The starting design is a 63-residue minibinder that lays the edge of its sheet against the TRUD domain of tRNA pseudouridine synthase D from Pseudoalteromonas translucida.

Target sequence: GVPNYFGEQRFGRDGHNLVMAEKMFAGERIRDKKLRGIIISAARSHVFNQLVSLRVKEHGLAKTMHREVFMLSGSNAFFEDAISDENIARLASGDIMMSAPMVGKSEKGLTEQEKVWLGPYQSWCDGLGELGLKNERRMLRLIPQDFSVETIDESTLKL

Starting binder: GLKYRFEAEVNKEGILILDVYIKDEDDNILGIKTYIVKHPLLTPKSIPSAYIKDGDIYVVFRN

Here is the predicted structure of the unmutated complex.
Amino acid sequence: GVPNYFGEQRFGRDGHNLVMAEKMFAGERIRDKKLRGIIISAARSHVFNQLVSLRVKEHGLAKTMHREVFMLSGSNAFFEDAISDENIARLASGDIMMSAPMVGKSEKGLTEQEKVWLGPYQSWCDGLGELGLKNERRMLRLIPQDFSVETIDESTLKL
Amino acid sequence: GLKYRFEAEVNKEGILILDVYIKDEDDNILGIKTYIVKHPLLTPKSIPSAYIKDGDIYVVFRN
Repeated sequence: GVPNYFGEQRFGRDGHNLVMAEKMFAGERIRDKKLRGIIISAARSHVFNQLVSLRVKEHGLAKTMHREVFMLSGSNAFFEDAISDENIARLASGDIMMSAPMVGKSEKGLTEQEKVWLGPYQSWCDGLGELGLKNERRMLRLIPQDFSVETIDESTLKL
Repeated sequence: GLKYRFEAEVNKEGILILDVYIKDEDDNILGIKTYIVKHPLLTPKSIPSAYIKDGDIYVVFRN
């Protein structure tokens, strides 16, 4: 599988949504709720991409760290645990998946290594938390799902 | 009732990644489901969006 990165369109023309994110977390008020939502999404996506990149560089995409936050397949549930023979078997069977954070309020759902990596982004994490965002997880790798896709017409798919 | 939010994108390899956020009326996230779709009609330039109709998820895209 490949890293589950967010693409460039998430960040706006020339990364403008990230420029706005820096201004917002520095204290500038964004009154437009729709725009604020777009900027929040861009900020969380950027931090996710950065952490995945650091992980790929330092450990590799397929290698487990000493501790992981695992996601349960087909669920938003996640848990932090040390790597073990049981968890390796569950990873191999697809029962659980390795993940990276979509940051927000709360240190729950972050490993100690992830907290270190998030150090440069602490002001963004704090700001997202003040806006009511909670830590979420996103799977680390793109894993094809076993389902059929119906072609409706040349521009529409039914999942 | 349930509320749905869709975040869709096609990556540089032409793979659609669709995140479906399922929320209650108070905006609590009840679930997030990710669909990863490789399909001949999708290209790296595709701009996708999604909606739900009668319990089924549809992806509409333009190139």

The binder's fifth strand pairs with the target, I57, V59 and F61 making backbone hydrogen bonds to target L159, L157 and S155. Its third strand rests against target L142, I143 and F147, while binder E7 and D19 form salt bridges with target R10 and R138.

All structures and binding effects here are computed, not measured. Each mutant is compared with its parent, the best design up to that point.

The first swap is I to T at position 32, where the third strand touches target N76. Predicted binding stays about the same, so the swap is dropped. Threonine finds no steady partner, though contacts appear elsewhere with target V2, P3 and E8. The N76 contact seems dispensable.

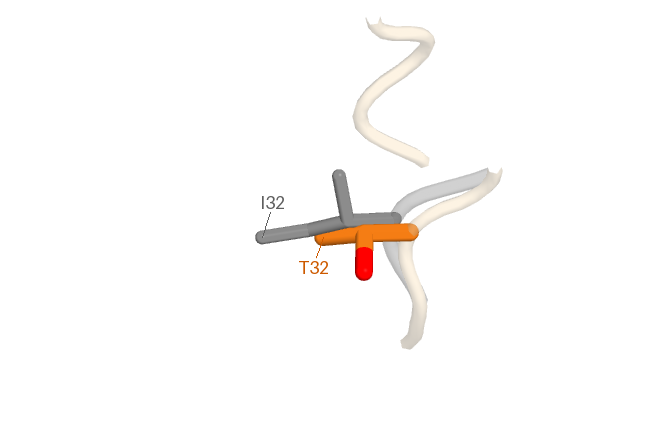
I to T at position 32, with the old binder laid onto the new pose, the old side chain gray and the new one orange; target residues, blue in other close-ups, are too distant to draw. Only one of the repeated predictions is pictured each time, with dashes for its possible hydrogen bonds; some don't hold up in repeat predictions, and the text doesn't count them.

Along the same strand, I to L at position 36 alters a side chain lying against target L142 and I143. The modelled interaction is essentially unchanged. Leucine meets target M139 and L142, apparently trading one greasy contact for another.

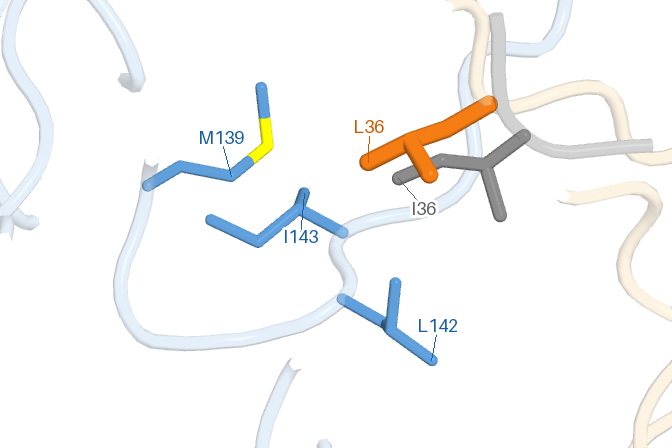
I to L at position 36, beside target M139, L142 and I143.

The next mutant combines Y to F at position 35 with D to S at position 56. The tyrosine touches target F147 and L159, and the aspartate forms a salt bridge with target K158. Together the swaps are computed to be neutral. Phenylalanine retains only L159, and serine still touches K158 without the charge pairing, hinting that this salt bridge matters little.

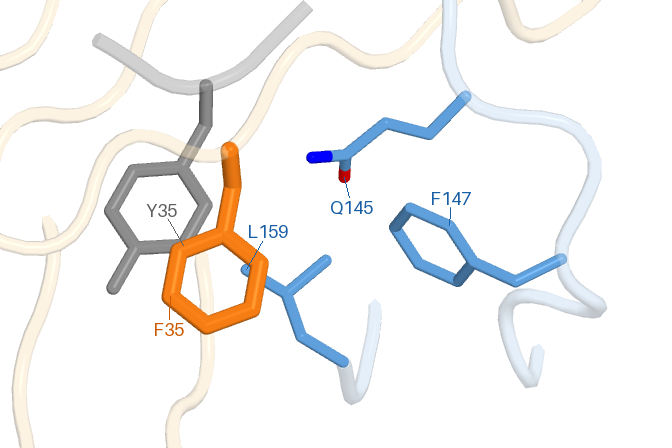
Y to F at position 35, with target Q145, F147 and L159.

On its own, Y to F at position 35 removes just a hydroxyl from the ring beside target F147 and L159. Predicted binding holds level. The binder shifts, adding target P144 to the ring's partners while binder I17 and I36 lose target L142, so gains and losses may cancel.

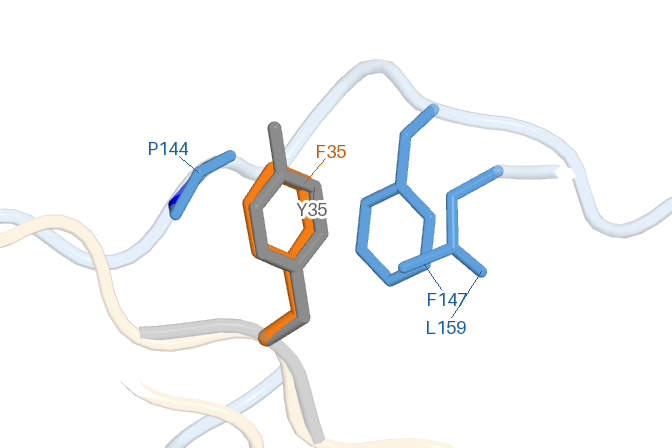
Y to F at position 35 near target P144, F147 and L159, with the old binder laid onto the new pose.

In a loop, E to Y at position 13 replaces a glutamate that only grazes target V2. The mutant is neither a better nor a poorer predicted binder. Tyrosine lies against target V2, P3 and Y5, but the extra contact brings no evident benefit.

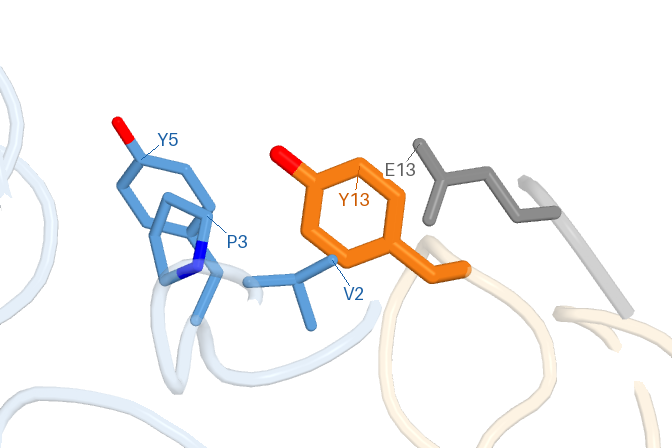
E to Y at position 13, with target V2, P3 and Y5.

On the fifth strand, V to H at position 60 changes a residue in faint contact with target S155 and T156. The computed effect is negligible. Histidine hydrogen bonds to the S155 backbone, perhaps only replacing a bond that water would supply.

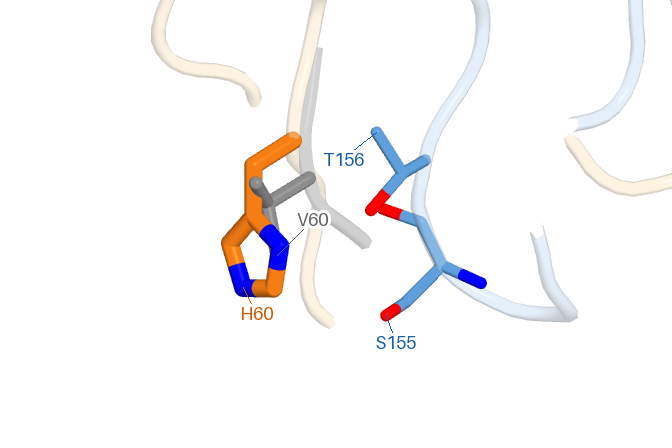
V to H at position 60, beside target S155 and T156.

Next door is V to Y at position 59. Valine pairs its backbone with target L157 and rests its side chain on target L159. The modelled interaction gets weaker, and the mutant cannot be placed reliably on the target. A bulky ring with a polar tip may fit poorly in the middle of the paired strand.

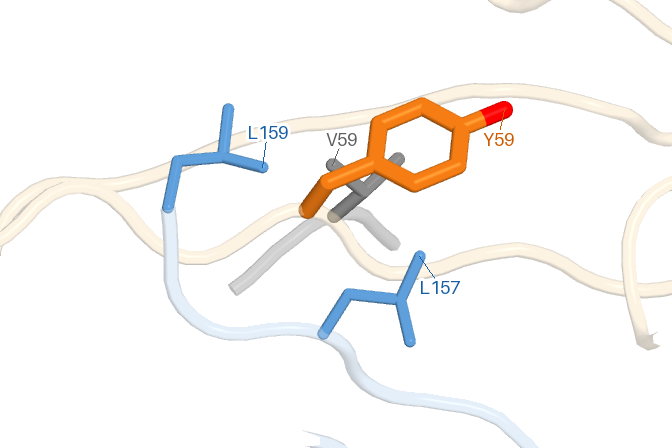
V to Y at position 59, with target L157 and L159.

L to W at position 42 enlarges a loop residue that leans on target L157. This is computed to be unfavorable. No trustworthy binding arrangement emerges, so crowding by the large indole ring is only a plausible explanation.

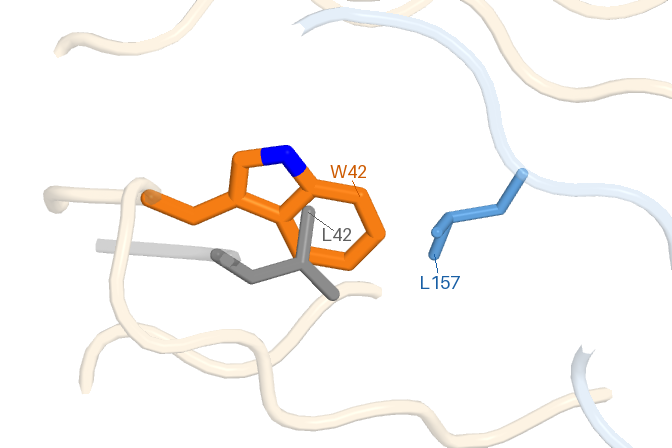
L to W at position 42, beside target L157.

I to W at position 57 puts the same ring where isoleucine holds target L159 through both backbone and side chain. Predicted affinity hardly moves. The backbone bond survives, although binder positions 57 and 59 both lose their packing against L159, and binder K45 gains a salt bridge to target E8. Intact strand pairing may be enough here.

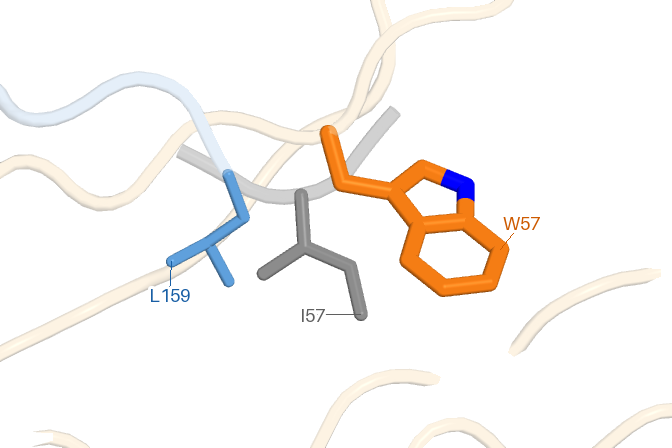
I to W at position 57, beside target L159.

F to S at position 61 removes a ring that covers target S155 and L157, on a residue whose backbone bonds to S155. The result is a poorer predicted binder with no dependable placement. In the starting design, which is still the parent, the ring may help hold down this end of the strand.

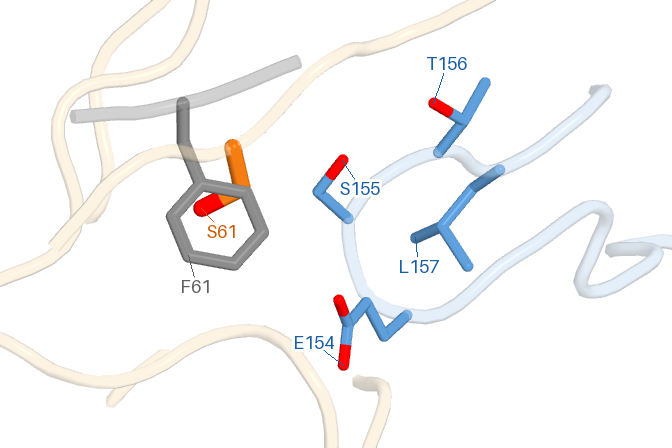
F to S at position 61, with target E154, S155, T156 and L157.

Back on the third strand, K to F at position 33 replaces a lysine that has no lasting contact with the target. The modelled interaction gets far stronger, and this mutant becomes the parent. Phenylalanine nestles among target P3, Y5, L142 and P144, a largely nonpolar patch that probably suits a ring much better than a charged amine.

The whole binder also shifts. Its Y4 reaches target V2, its Y21 meets target L61, and its I29 makes a backbone hydrogen bond to target S53. In exchange, binder I17 and I36 leave target L142, and binder V59 leaves target L159.

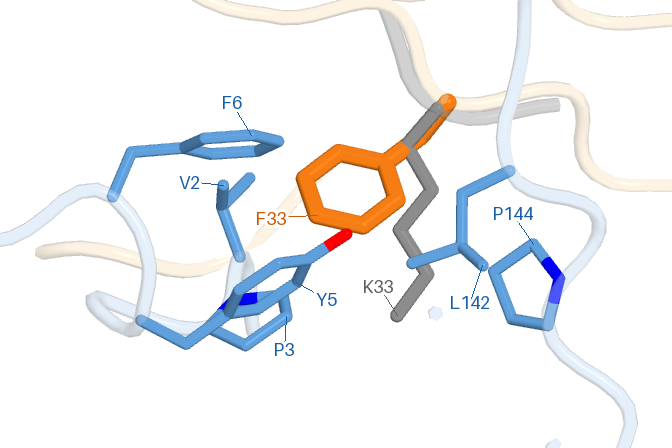
K to F at position 33 among target V2, P3, Y5, F6, L142 and P144, with the old binder laid onto the new pose.

This parent receives V to M at position 59 together with F to S at position 61. Valine now offers only its backbone bond to target L157, while phenylalanine bonds to target S155 and covers S155 through L157. The pair is computed to be slightly favorable, and both swaps are carried forward. The backbone bonds persist, methionine leans on L157, and binder Y58 picks up target T156. Losing the ring at 61 may be tolerable now because binder F33 anchors the complex, or because the flexible methionine covers L157 instead.

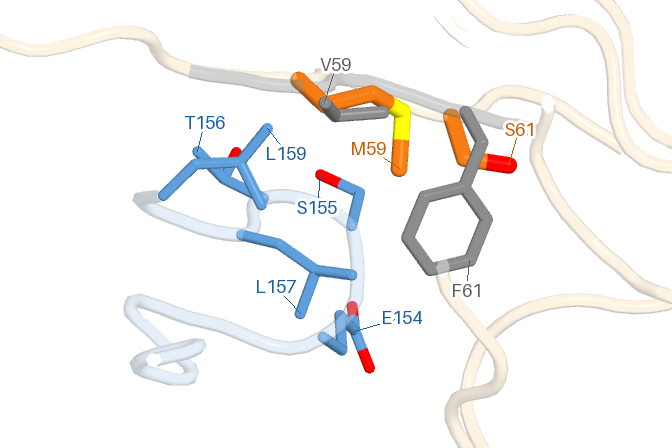
V to M at position 59 and F to S at position 61, along target E154 to L157 and L159.

Next come F to K at position 33 and D to S at position 56. In the parent, the ring touches target P3, Y5 and L142, and the aspartate pairs with target K158. This mutant is a far poorer predicted binder, with no convincing bound structure. The earlier results point to the lost ring as the likelier cause, though this pair does not separate the swaps.

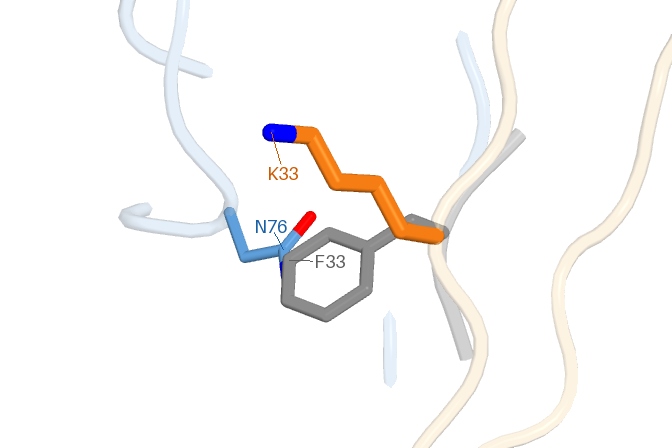
F to K at position 33, with target N76.

M to V at position 59 restores the original residue where methionine both bonds to and rests on target L157. The modelled interaction is about as strong as before, so methionine stays. Valine keeps the backbone bond and touches target L159 instead, while contacts elsewhere reshuffle. Methionine therefore seems unnecessary for tolerating serine at 61.

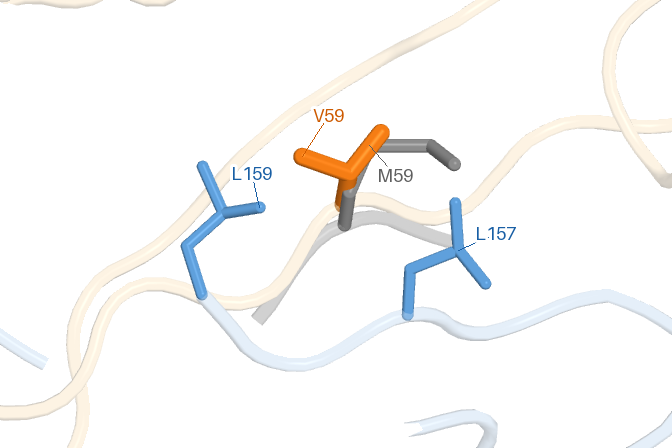
M to V at position 59, with target L157 and L159.

On the second strand, Y to F at position 21 trims a ring that sits against target V56 and L61. The modelled interaction gets slightly stronger, making this the new parent. Phenylalanine keeps both partners, and binder H39 loses some contact with target T151. The contacts do not explain the gain, though these nonpolar neighbors may prefer a ring without a hydroxyl.

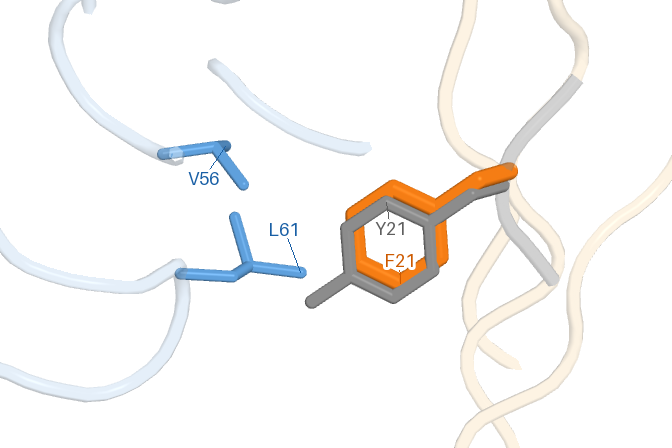
Y to F at position 21, beside target V56 and L61.

Another mutant joins H to T at position 39 with I to W at position 57. The loop histidine hydrogen bonds to target T151 and touches target L157; the isoleucine touches target V2 and L159 and pairs with the latter's backbone. The combination is computed to be strongly unfavorable, and its placement is uncertain. Threonine may be too short to replace histidine, but tryptophan was neutral only in the starting design and could share the blame.

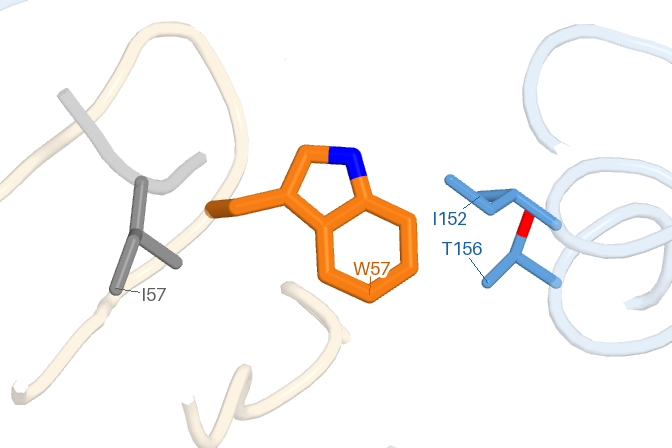
I to W at position 57, with target I152 and T156 and the old binder laid onto the new pose.

D to S at position 56 is then paired with S to F at position 61. The aspartate forms its salt bridge with target K158, and the serine has just a backbone bond to target S155. Predicted binding is little changed, and the parent stands. Serine at 56 still touches K158 and the restored ring covers target S155 and L157, but binder L42 loses L157 and binder D19 loses its salt bridge to target R141. These changes, with a few gains elsewhere, may balance out.

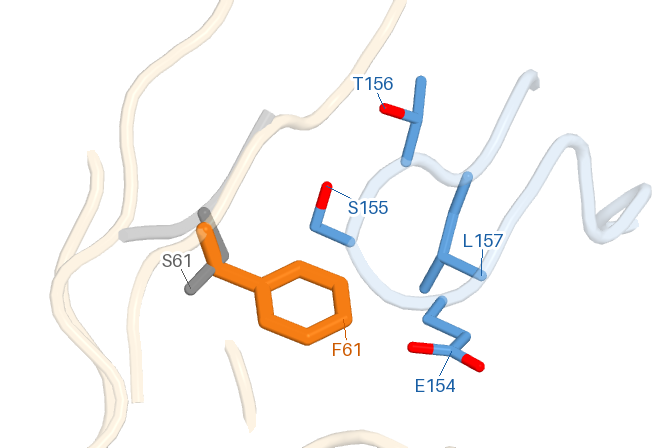
S to F at position 61, with target E154, S155, T156 and L157.

F to V at position 33 and I to W at position 57 redistribute bulk around target V2. Both old residues touch it, with phenylalanine also meeting target Y5 and L142, and isoleucine target L159. The modelled interaction gets weaker. Valine contacts target P3, Y5 and P144, while tryptophan keeps the backbone bond and spreads over target G1, V2, P3 and L159. Valine may underfill the patch in a way tryptophan cannot repair, although either swap could contribute.

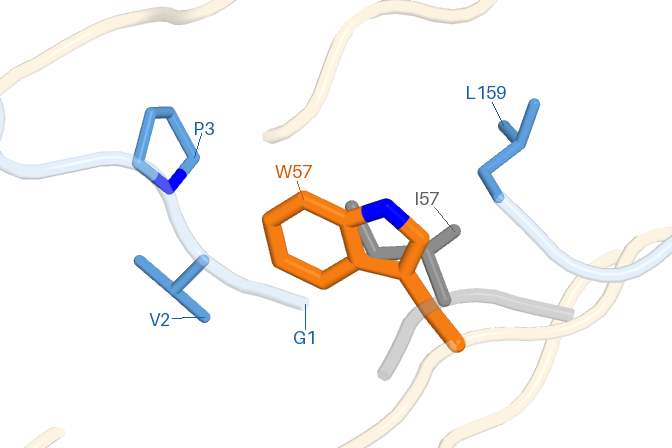
I to W at position 57, with target G1, V2, P3 and L159.

The best design overall carries Y to F at position 21, K to F at position 33, V to M at position 59 and F to S at position 61. It is a far better predicted binder than the start, with an interface modelled at moderate confidence.

Final binder: GLKYRFEAEVNKEGILILDVFIKDEDDNILGIFTYIVKHPLLTPKSIPSAYIKDGDIYMVSRN

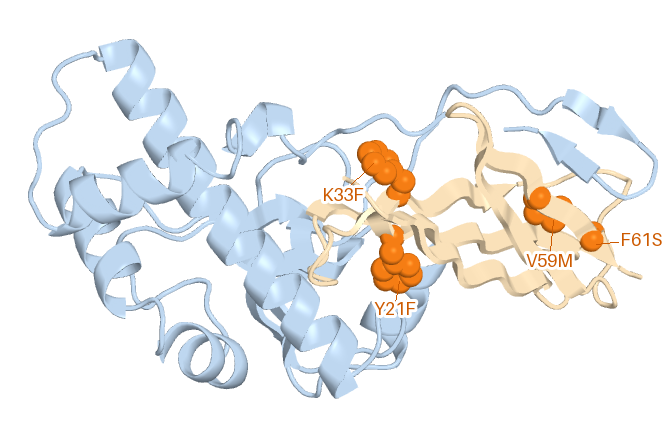
The final complex, with the target pale blue, the binder pale orange and side chains that differ from the start as orange spheres.

For this target, the predictions favor above all a phenylalanine at binder position 33, facing the nonpolar patch around target Y5 and L142. They slightly prefer phenylalanine to tyrosine at 21, against target V56 and L61. Binder positions 57, 59 and 61 supply backbone pairing with target L159, L157 and S155, and either valine or methionine suits 59. A ring at 61 helps the starting design but appears optional once F33 is present.

The predictions argue against lysine at 33, tyrosine at 59 and tryptophan at 42. Histidine at 39 and isoleucine at 57 are the safer choices, though that evidence comes from combined swaps. Extra contacts at 13 and 60 add little predicted affinity, so the priority is to fill the nonpolar patch while keeping the strands paired.